The problem at this site was one of mixed chemistry. The target, an SRPBCC family protein from Solirubrobacterales bacterium, presented a greasy patch of leucines and methionines bordered by arginines, a glutamate and several polar groups. A binder had to bury hydrophobic side chains against the patch while answering the charges around its rim.

Target sequence: MPTVTRKKKLSASPDQVYDLVSDPARLPDWWPRVVRVEDVAGRAGTERTRWTSVLGADSGRMLRLDYRCTAATRPRRYEWEHELDGTPYEAHLARQSFEIRITEAEGMSEVSLTTVNTLRGSARIAGFSMKKGQKELIDGALQALGKIFDGKAEG

Starting minibinder, 78 residues: MRREDFDPRVFRAYDPEDIAYVRENYPIVFPKDMSEAEIRGLSRDEARKTIAMLRAVMGLPDLSPEELDRLAEEALGR

Predicted complex (target, then binder):
């Protein structure tokens, strides 16, 4: 399954963007389908941070997925991964990771959001069908960031 | 790794409704590294469950059973 990267410019400083996106408790504000975050351990914005995202399905069912920060370089980079060991998903995903890079561009921030999903086993038969959905997902997340930072200026 | 070796209650999905849903709808018991013959021998039901699980774990909207069946057939080349 290919790596997917999408970008968006935001009317905020890199420090402002980083402080929002590096705080797992803020994920429900901008990450699609995250209803809440539970069991945050460690300091936000650091490599020791761990949390559980609760994802809401259209059926109303909840799915709890555990994550860990794997890189944090304020204000330029924040990365996290799904903790797959011991889950039913480890047989189908060798890796699921997310990276945010933030650069200053023309008095604004350019945010680059990358997702990596490395499929294994039977899941490899379905990889071709997932790219469009992944693009729509992370475009939705970036659009939500735009509403938070750009939409406030419009009043 | 066999189906009886997985216990959904060891998942971080602790809600009983989530555990029951995972048991019924997602592929819980597959070898991590399947051979080509094993992959080609998957049933449509197994392919459907695999696609449904991937979408859920990736945070994507659920598909109708009919859409899942069509994708499963495409994935299996049938």
């Amino acid at each position: 399954m290919p790596t997917v990267t999408r970008k968006k410019k935001l009317s905020a400083s890199p420090d402002q963007v980083y402080d929002l996106v590096s705080d797992p408790a803020r994920l429900p504000d901008w990450w699609p389908r995250v209803v809440r975050v539970e069991d945050v351990a460690g300091r936000a914005g650091t490599e020791r941070t761990r949390w559980t995202s609760v994802l809401g399905a259209d059926s109303g069912r909840m799915l709890r997925l555990d994550y860990r920060c794997t890189a944090a370089t304020r204000p330029r980079r924040y990365e996290w991964e799904h903790e797959l060991d011991g889950t039913p998903y480890e047989a189908h995903l060798a890796r699921q990771s997310f990276e945010i890079r933030i650069t200053e561009a023309e008095g604004m921030s350019e945010v680059s959001l990358t997702t990596v999903n490395t499929l294994r086993g039977s899941a490899r038969i379905a990889g071709f069908s997932m790219k469009k959905g992944q693009k729509e997902l992370i475009d939705g997340a970036l659009q939500a960031l735009g509403k938070i930072f750009d939409g406030k200026a419009e009043g | 790794m066999r189906r009886e070796d997985f216990d959904p209650r060891v998942f971080r999905a602790y809600d009983p409704e989530d555990i029951a849903y995972v048991r019924e709808n997602y592929p819980i018991v597959f070898p991590k590294d399947m051979s080509e013959a094993e992959i080609r021998g998957l049933s449509r039901d197994e392919a459907r469950k695999t696609i449904a699980m991937l979408r859920a774990v990736m945070g994507l909207p659920d598909l109708s059973p009919e859409e899942l069946d069509r994708l499963a057939e495409e994935a299996l080349g049938r």

Structures and outcomes alike were computed: every effect below came from the interface score of a structure prediction model, and none was tested by experiment.

In the starting design, helix 3 of the binder supplied the core, with M53, L54, V57 and M58 lying against target residues that included Y89, L93, N117 and M130. Its loops worked the rim, where R12 paired with target D66 and K32 with target E90. This design was the first reference.

The first mutant carried Y14D, in a binder loop. In the presence of this substitution, predicted binding to the target appeared strongly diminished, and the reference stood. Y14 had made only a marginal contact with target R64. The model gave no trustworthy placement for D14, so the contacts could not explain the size of the loss.

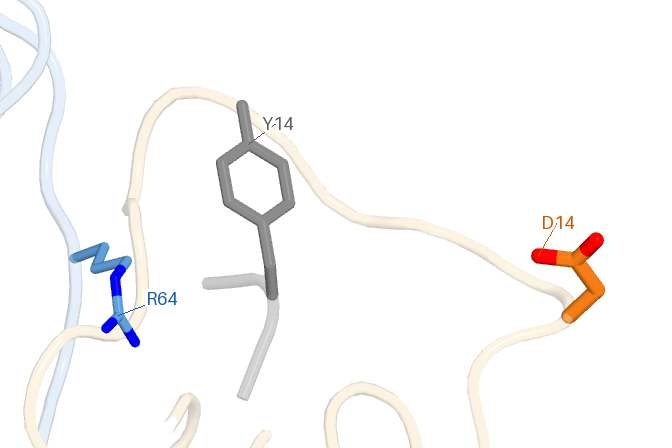
Y14D laid onto the earlier design's pose, with the old side chain in gray, the new one in orange and target residue R64 in blue. Each close-up shows one of several predicted models, with close polar atoms joined by dashes; a bond that most other predictions lack is treated as absent in the text.

K32P was next, also in a loop. The K32P mutant behaved in the model as a compromised binder, and the reference was kept. K32 had lain against target E90 and R120 and formed a salt bridge with E90; P32 made just a slight contact with A91. Proline has no charge to offer a glutamate, which probably accounted for part of the loss. Elsewhere, R12 lost its salt bridge with D66, while Y14, V22 and I39 picked up new contacts.

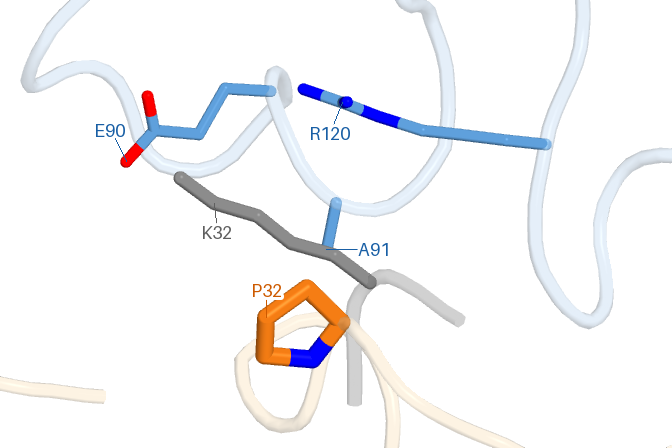
K32P, shown with target residues E90, A91 and R120.

The third mutant combined V22I in helix 1, I39T in helix 2 and L60M in a loop. What the three produced together, where the target was concerned, was weaker predicted binding, and the reference did not change. I22 gained packing on target P88, T39 rested on I125, and M60 kept the L60 contact with G133 while adding Q134. The listed contacts had grown, so they did not explain the decline, and no single substitution could be blamed.

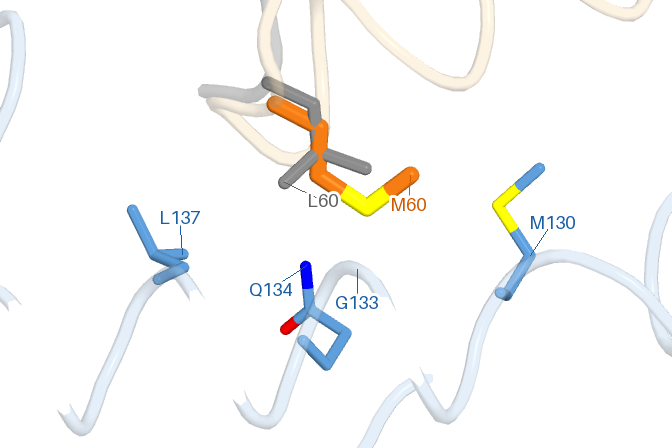
L60M, shown with target residues M130, G133, Q134 and L137.

K49I, in helix 3, was tried alone. Following it, predicted binding was enhanced, and K49I was carried into a new reference. Neither K49 nor I49 held a steady contact with the target, so any benefit was presumably indirect. The loop before helix 1 had shifted its contacts: the backbone of A13 now hydrogen-bonded to target Y89, and Y14 packed on R61 and L63. In exchange, F11 lost P88, Y21 lost R61 and R12 lost its salt bridge with D66.

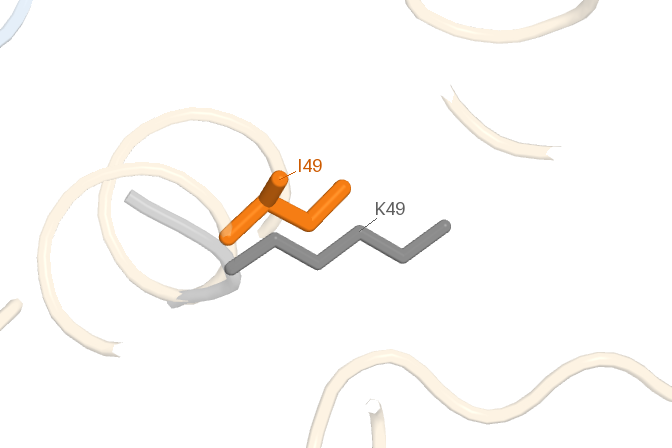
K49I, with no target residue close enough to be drawn.

M34Y changed a loop residue beside target G121 and S122. In its presence, predicted binding appeared severely diminished, and the reference stayed as it was. Y34 still touched G121, and the backbone at this position still hydrogen-bonded to R124, but the packing on S122 was gone. Nearby, the backbone hydrogen bonds from V29 to S122 and from K32 to R120 were also lost. The bulkier aromatic ring may have disturbed this stretch of loop.

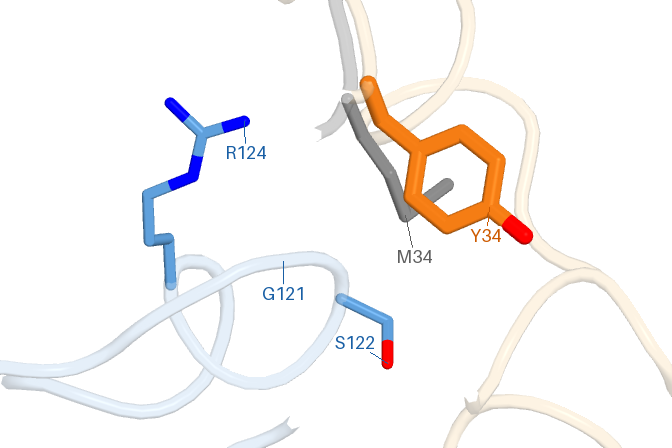
M34Y, shown with target residues G121, S122 and R124.

A56L enlarged a small side chain in helix 3. The mutant behaved as a compromised binder by prediction, and was not carried forward. A56 had packed on target Y89; L56 packed on L63 instead, and Y14 lost its own contact with L63. The larger leucine seemed to take over a surface that Y14 had been using, a trade rather than a gain.

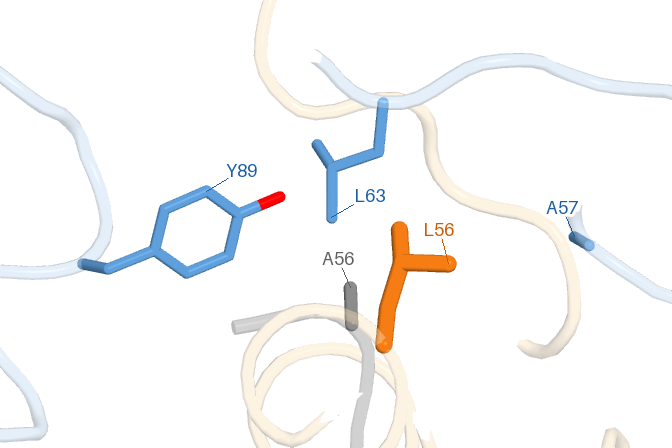
A56L, shown with target residues A57, L63 and Y89.

Y14D then returned, this time on the K49I background and together with I28A, in a loop, and I39L, in helix 2. What this trio produced, where the target was concerned, was tighter predicted binding, and all three substitutions entered the reference. D14 kept the contacts of Y14 with R61 and L63 and added a salt bridge with R61 and a hydrogen bond to S59. L39 reached S122 and I125 as well as R124, whereas A28 made only a faint contact with S122. An acid facing an arginine is a sound charge match, but the trio was never separated, so the credit remained shared.

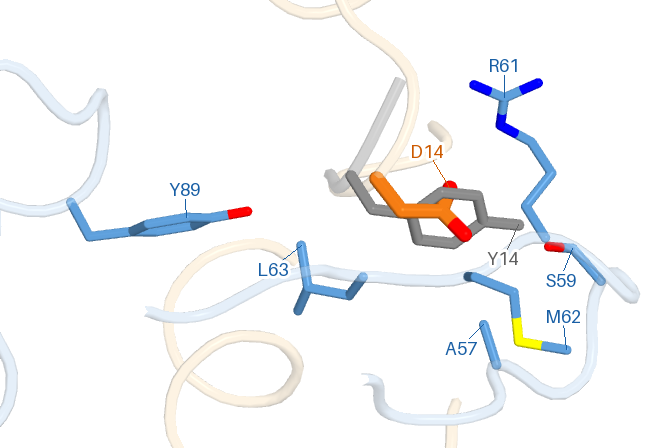
Y14D, shown with target residues A57, S59, R61, M62, L63 and Y89.

The next mutant paired E36R in helix 2 with A72V in helix 4. Following the two substitutions, predicted binding was enhanced, and both were kept in the reference. This was a puzzle, since E36 had formed a salt bridge with target R124 and R36 held no steady contact. Residue 72 touched nothing on the target before or after. The one listed gain was L60 packing on L137, too little to explain the improvement or to divide it between the pair.

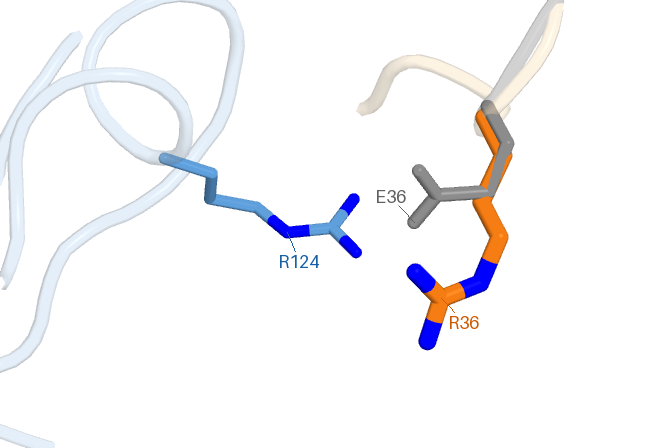
E36R, shown with target residue R124.

M53H placed a polar ring in the middle of helix 3. In its presence, predicted binding appeared diminished, and the reference was retained. M53 had packed on target P88, Y89 and H92. H53 kept the last two and gained a hydrogen bond to H92, but lost P88, as did I19 nearby, and the A13 backbone hydrogen bond to Y89 disappeared. The new polar contact apparently did not repay the lost greasy packing.

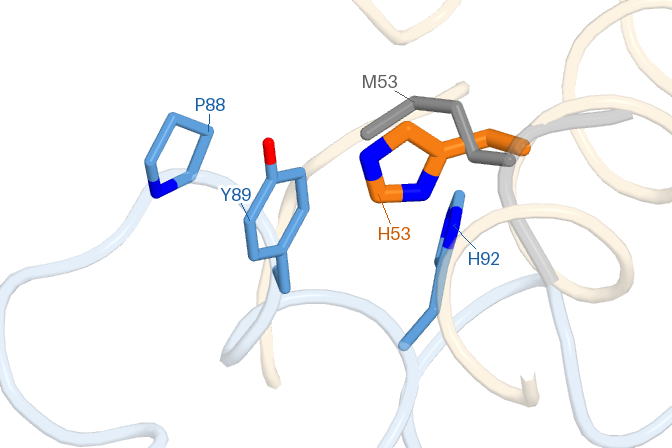
M53H, shown with target residues P88, Y89 and H92.

M53Y and L54I changed two neighbors in helix 3 at once. This double mutant behaved in the model as a badly compromised binder, and the reference stood. Y53 still packed on P88, Y89 and H92, and I54 touched more target residues than L54 had, adding H92 and A123. Against that, A13 lost its backbone hydrogen bond to Y89 and D14 its packing on R61. Those losses may have mattered, but the contacts at the two altered positions did not account for so large a drop.

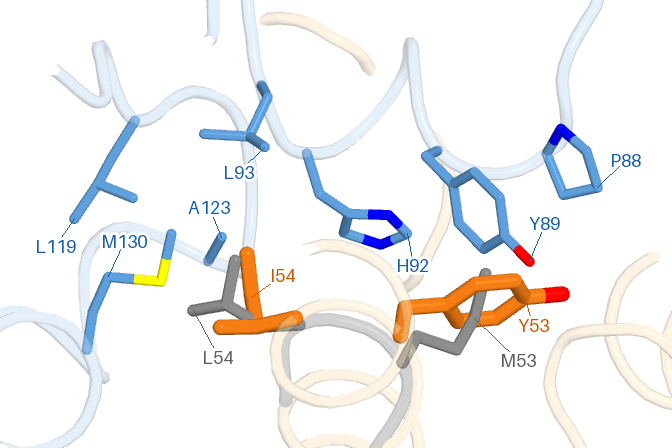
M53Y and L54I, shown with target residues P88, Y89, H92, L93, L119, A123 and M130.

R12F, in a loop, was combined with A56Y in helix 3. What the pair produced, where the target was concerned, was much weaker predicted binding, and neither was kept. R12 had sat close to target R61, like charge near like charge, and F12 removed that clash and packed on R61. Y56 packed on A57 and L63, where A56 had only grazed L55, L63 and L65. Relief of the repulsion did not rescue the pair, and added bulk at 56 may again have been poorly tolerated.

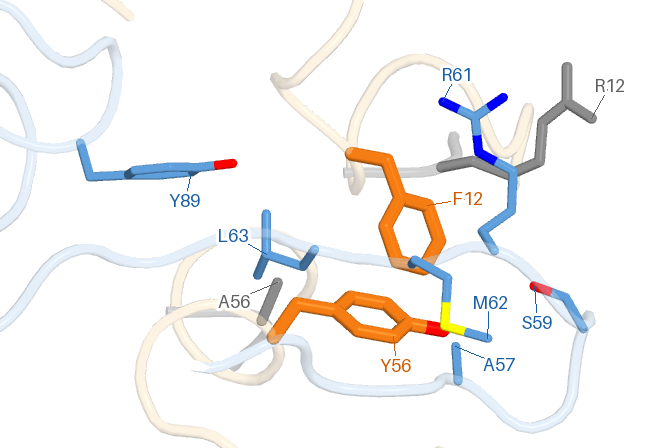
R12F and A56Y, shown with target residues A57, S59, R61, M62, L63 and Y89.

Another triple mutant carried L54R in helix 3, L60I in a loop and L76N in helix 4. Following these substitutions, predicted binding was greatly reduced, and the reference was unchanged. L54 had packed on target L93, L119 and M130; R54 gave up all three and lay on H92. I60 gained contacts with M130 and Q134, while N76 lost a faint touch on I125. K32 also lost its packing on E90 and its backbone hydrogen bond to R120. A charged side chain is a poor replacement for leucine against a greasy patch, a likely contributor among the three.

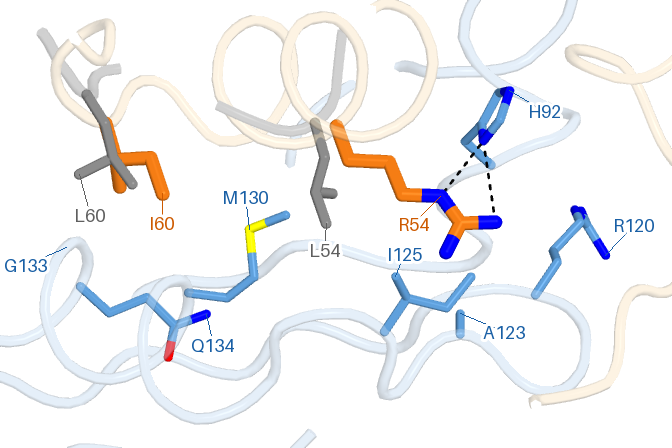
L54R and L60I, shown with target residues H92, R120, A123, I125, M130, G133 and Q134.

D15Q, in a loop, was tried with T50Q in helix 3. In the presence of both, predicted binding appeared heavily diminished, and the reference was kept. D15 had formed a salt bridge with target R61; Q15, being neutral, kept only the packing. Q50 still lay on H92, S122 and A123 but lost the hydrogen bond that T50 had made to S122. Each substitution thus cost one polar interaction, and their shares could not be told apart.

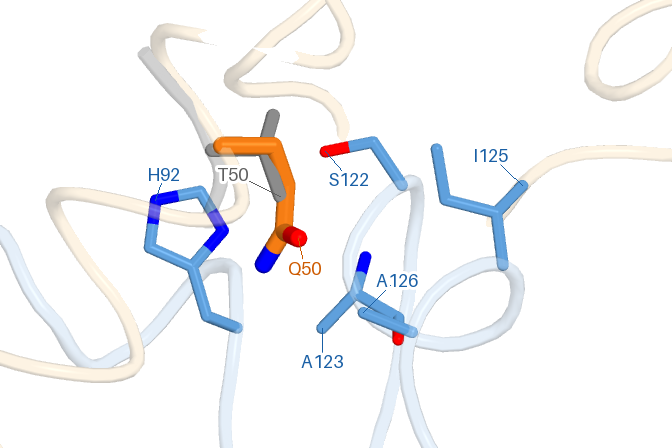
T50Q, shown with target residues H92, S122, A123, I125 and A126.

D14Q removed the loop acid introduced earlier, alongside L42W in another loop. The mutant behaved as a severely compromised binder by prediction, so D14 and L42 remained in the reference. Q14 packed on R61, M62 and L63, more widely than D14, but carried no charge to set against R61. W42 kept S122 and exchanged I125 for A123. The backbone hydrogen bonds from A13 to Y89 and from V29 to S122 were lost too, and the blame stayed undivided.

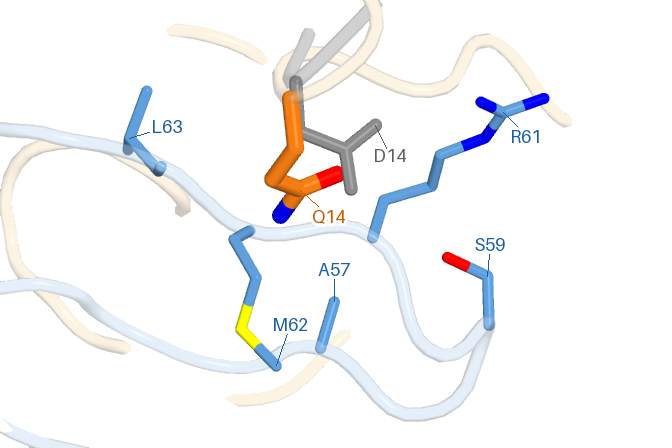
D14Q, shown with target residues A57, S59, R61, M62 and L63.

K32R and L42W, both in loops, were joined by M53A in helix 3. What the three produced, where the target was concerned, was far weaker predicted binding, and the reference held. K32 had bridged to E90 and bonded through its backbone to R120 and G121, L42 had packed on S122 and I125, and M53 had covered P88, Y89 and H92. None of the replacements was placed reliably, so no contact-based reason could be given.

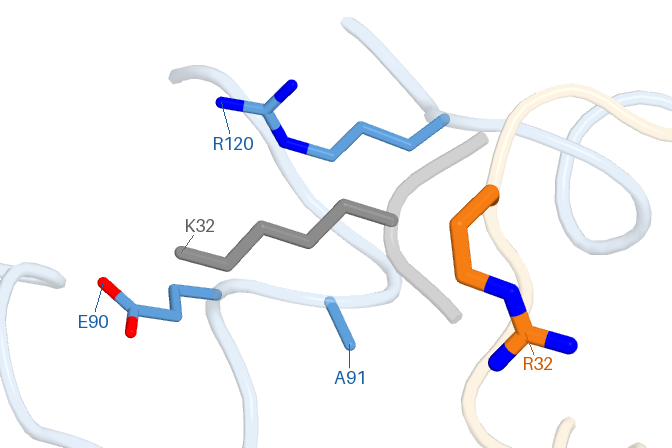
K32R, shown with target residues E90, A91 and R120.

A75I enlarged a helix 4 residue that packed on target I125. Following it, predicted binding was essentially unaltered, and the reference was left as it was. I75 kept I125 and added S129, and I51 gained A126 and M130, while F30 lost A91. The extra greasy contact brought no clear predicted benefit.

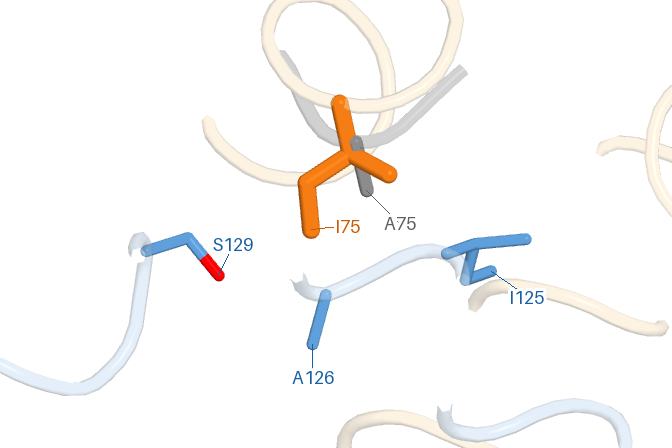
A75I, shown with target residues I125, A126 and S129.

The best design overall was therefore the reference carrying Y14D, I28A, E36R, I39L, K49I and A72V, predicted to bind far better than the starting design.

Final design: MRREDFDPRVFRADDPEDIAYVRENYPAVFPKDMSRAELRGLSRDEARITIAMLRAVMGLPDLSPEELDRLVEEALGR

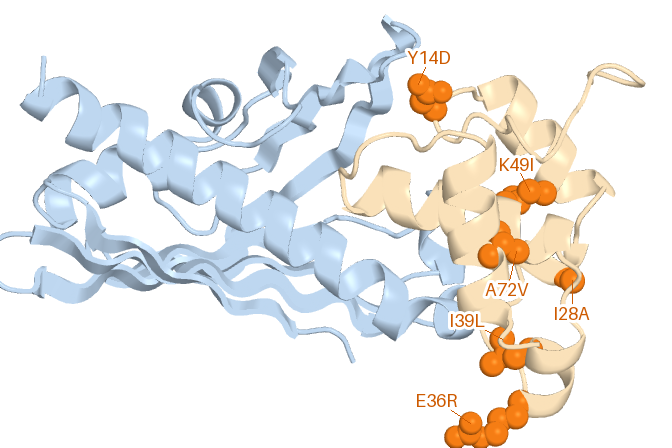
The whole final complex, with the target in pale blue, the binder in pale orange and the side chains that differ from the start as orange spheres.

Taken together, the predictions favored a greasy helix 3. M53 on P88, Y89 and H92, and L54 on L93, L119 and M130, were best left as they were: every replacement tried at either position scored lower, though only M53H was tested alone. A56 was best kept small, since leucine alone lowered the score and tyrosine did so in a pair. On the rim, the predictions favored acids at 14 and 15 facing R61, although Y14D failed alone on the starting design and succeeded only in company after K49I. They also favored a lysine at 32 for E90, a methionine at 34 and, less certainly, T50 for S122 and L42 for S122 and I125. The changes to avoid were proline at 32, tyrosine at 34, and probably charge at 54. K49I, and the pair E36R with A72V, were a reminder that a predicted gain can arise without any new contact at the altered residue.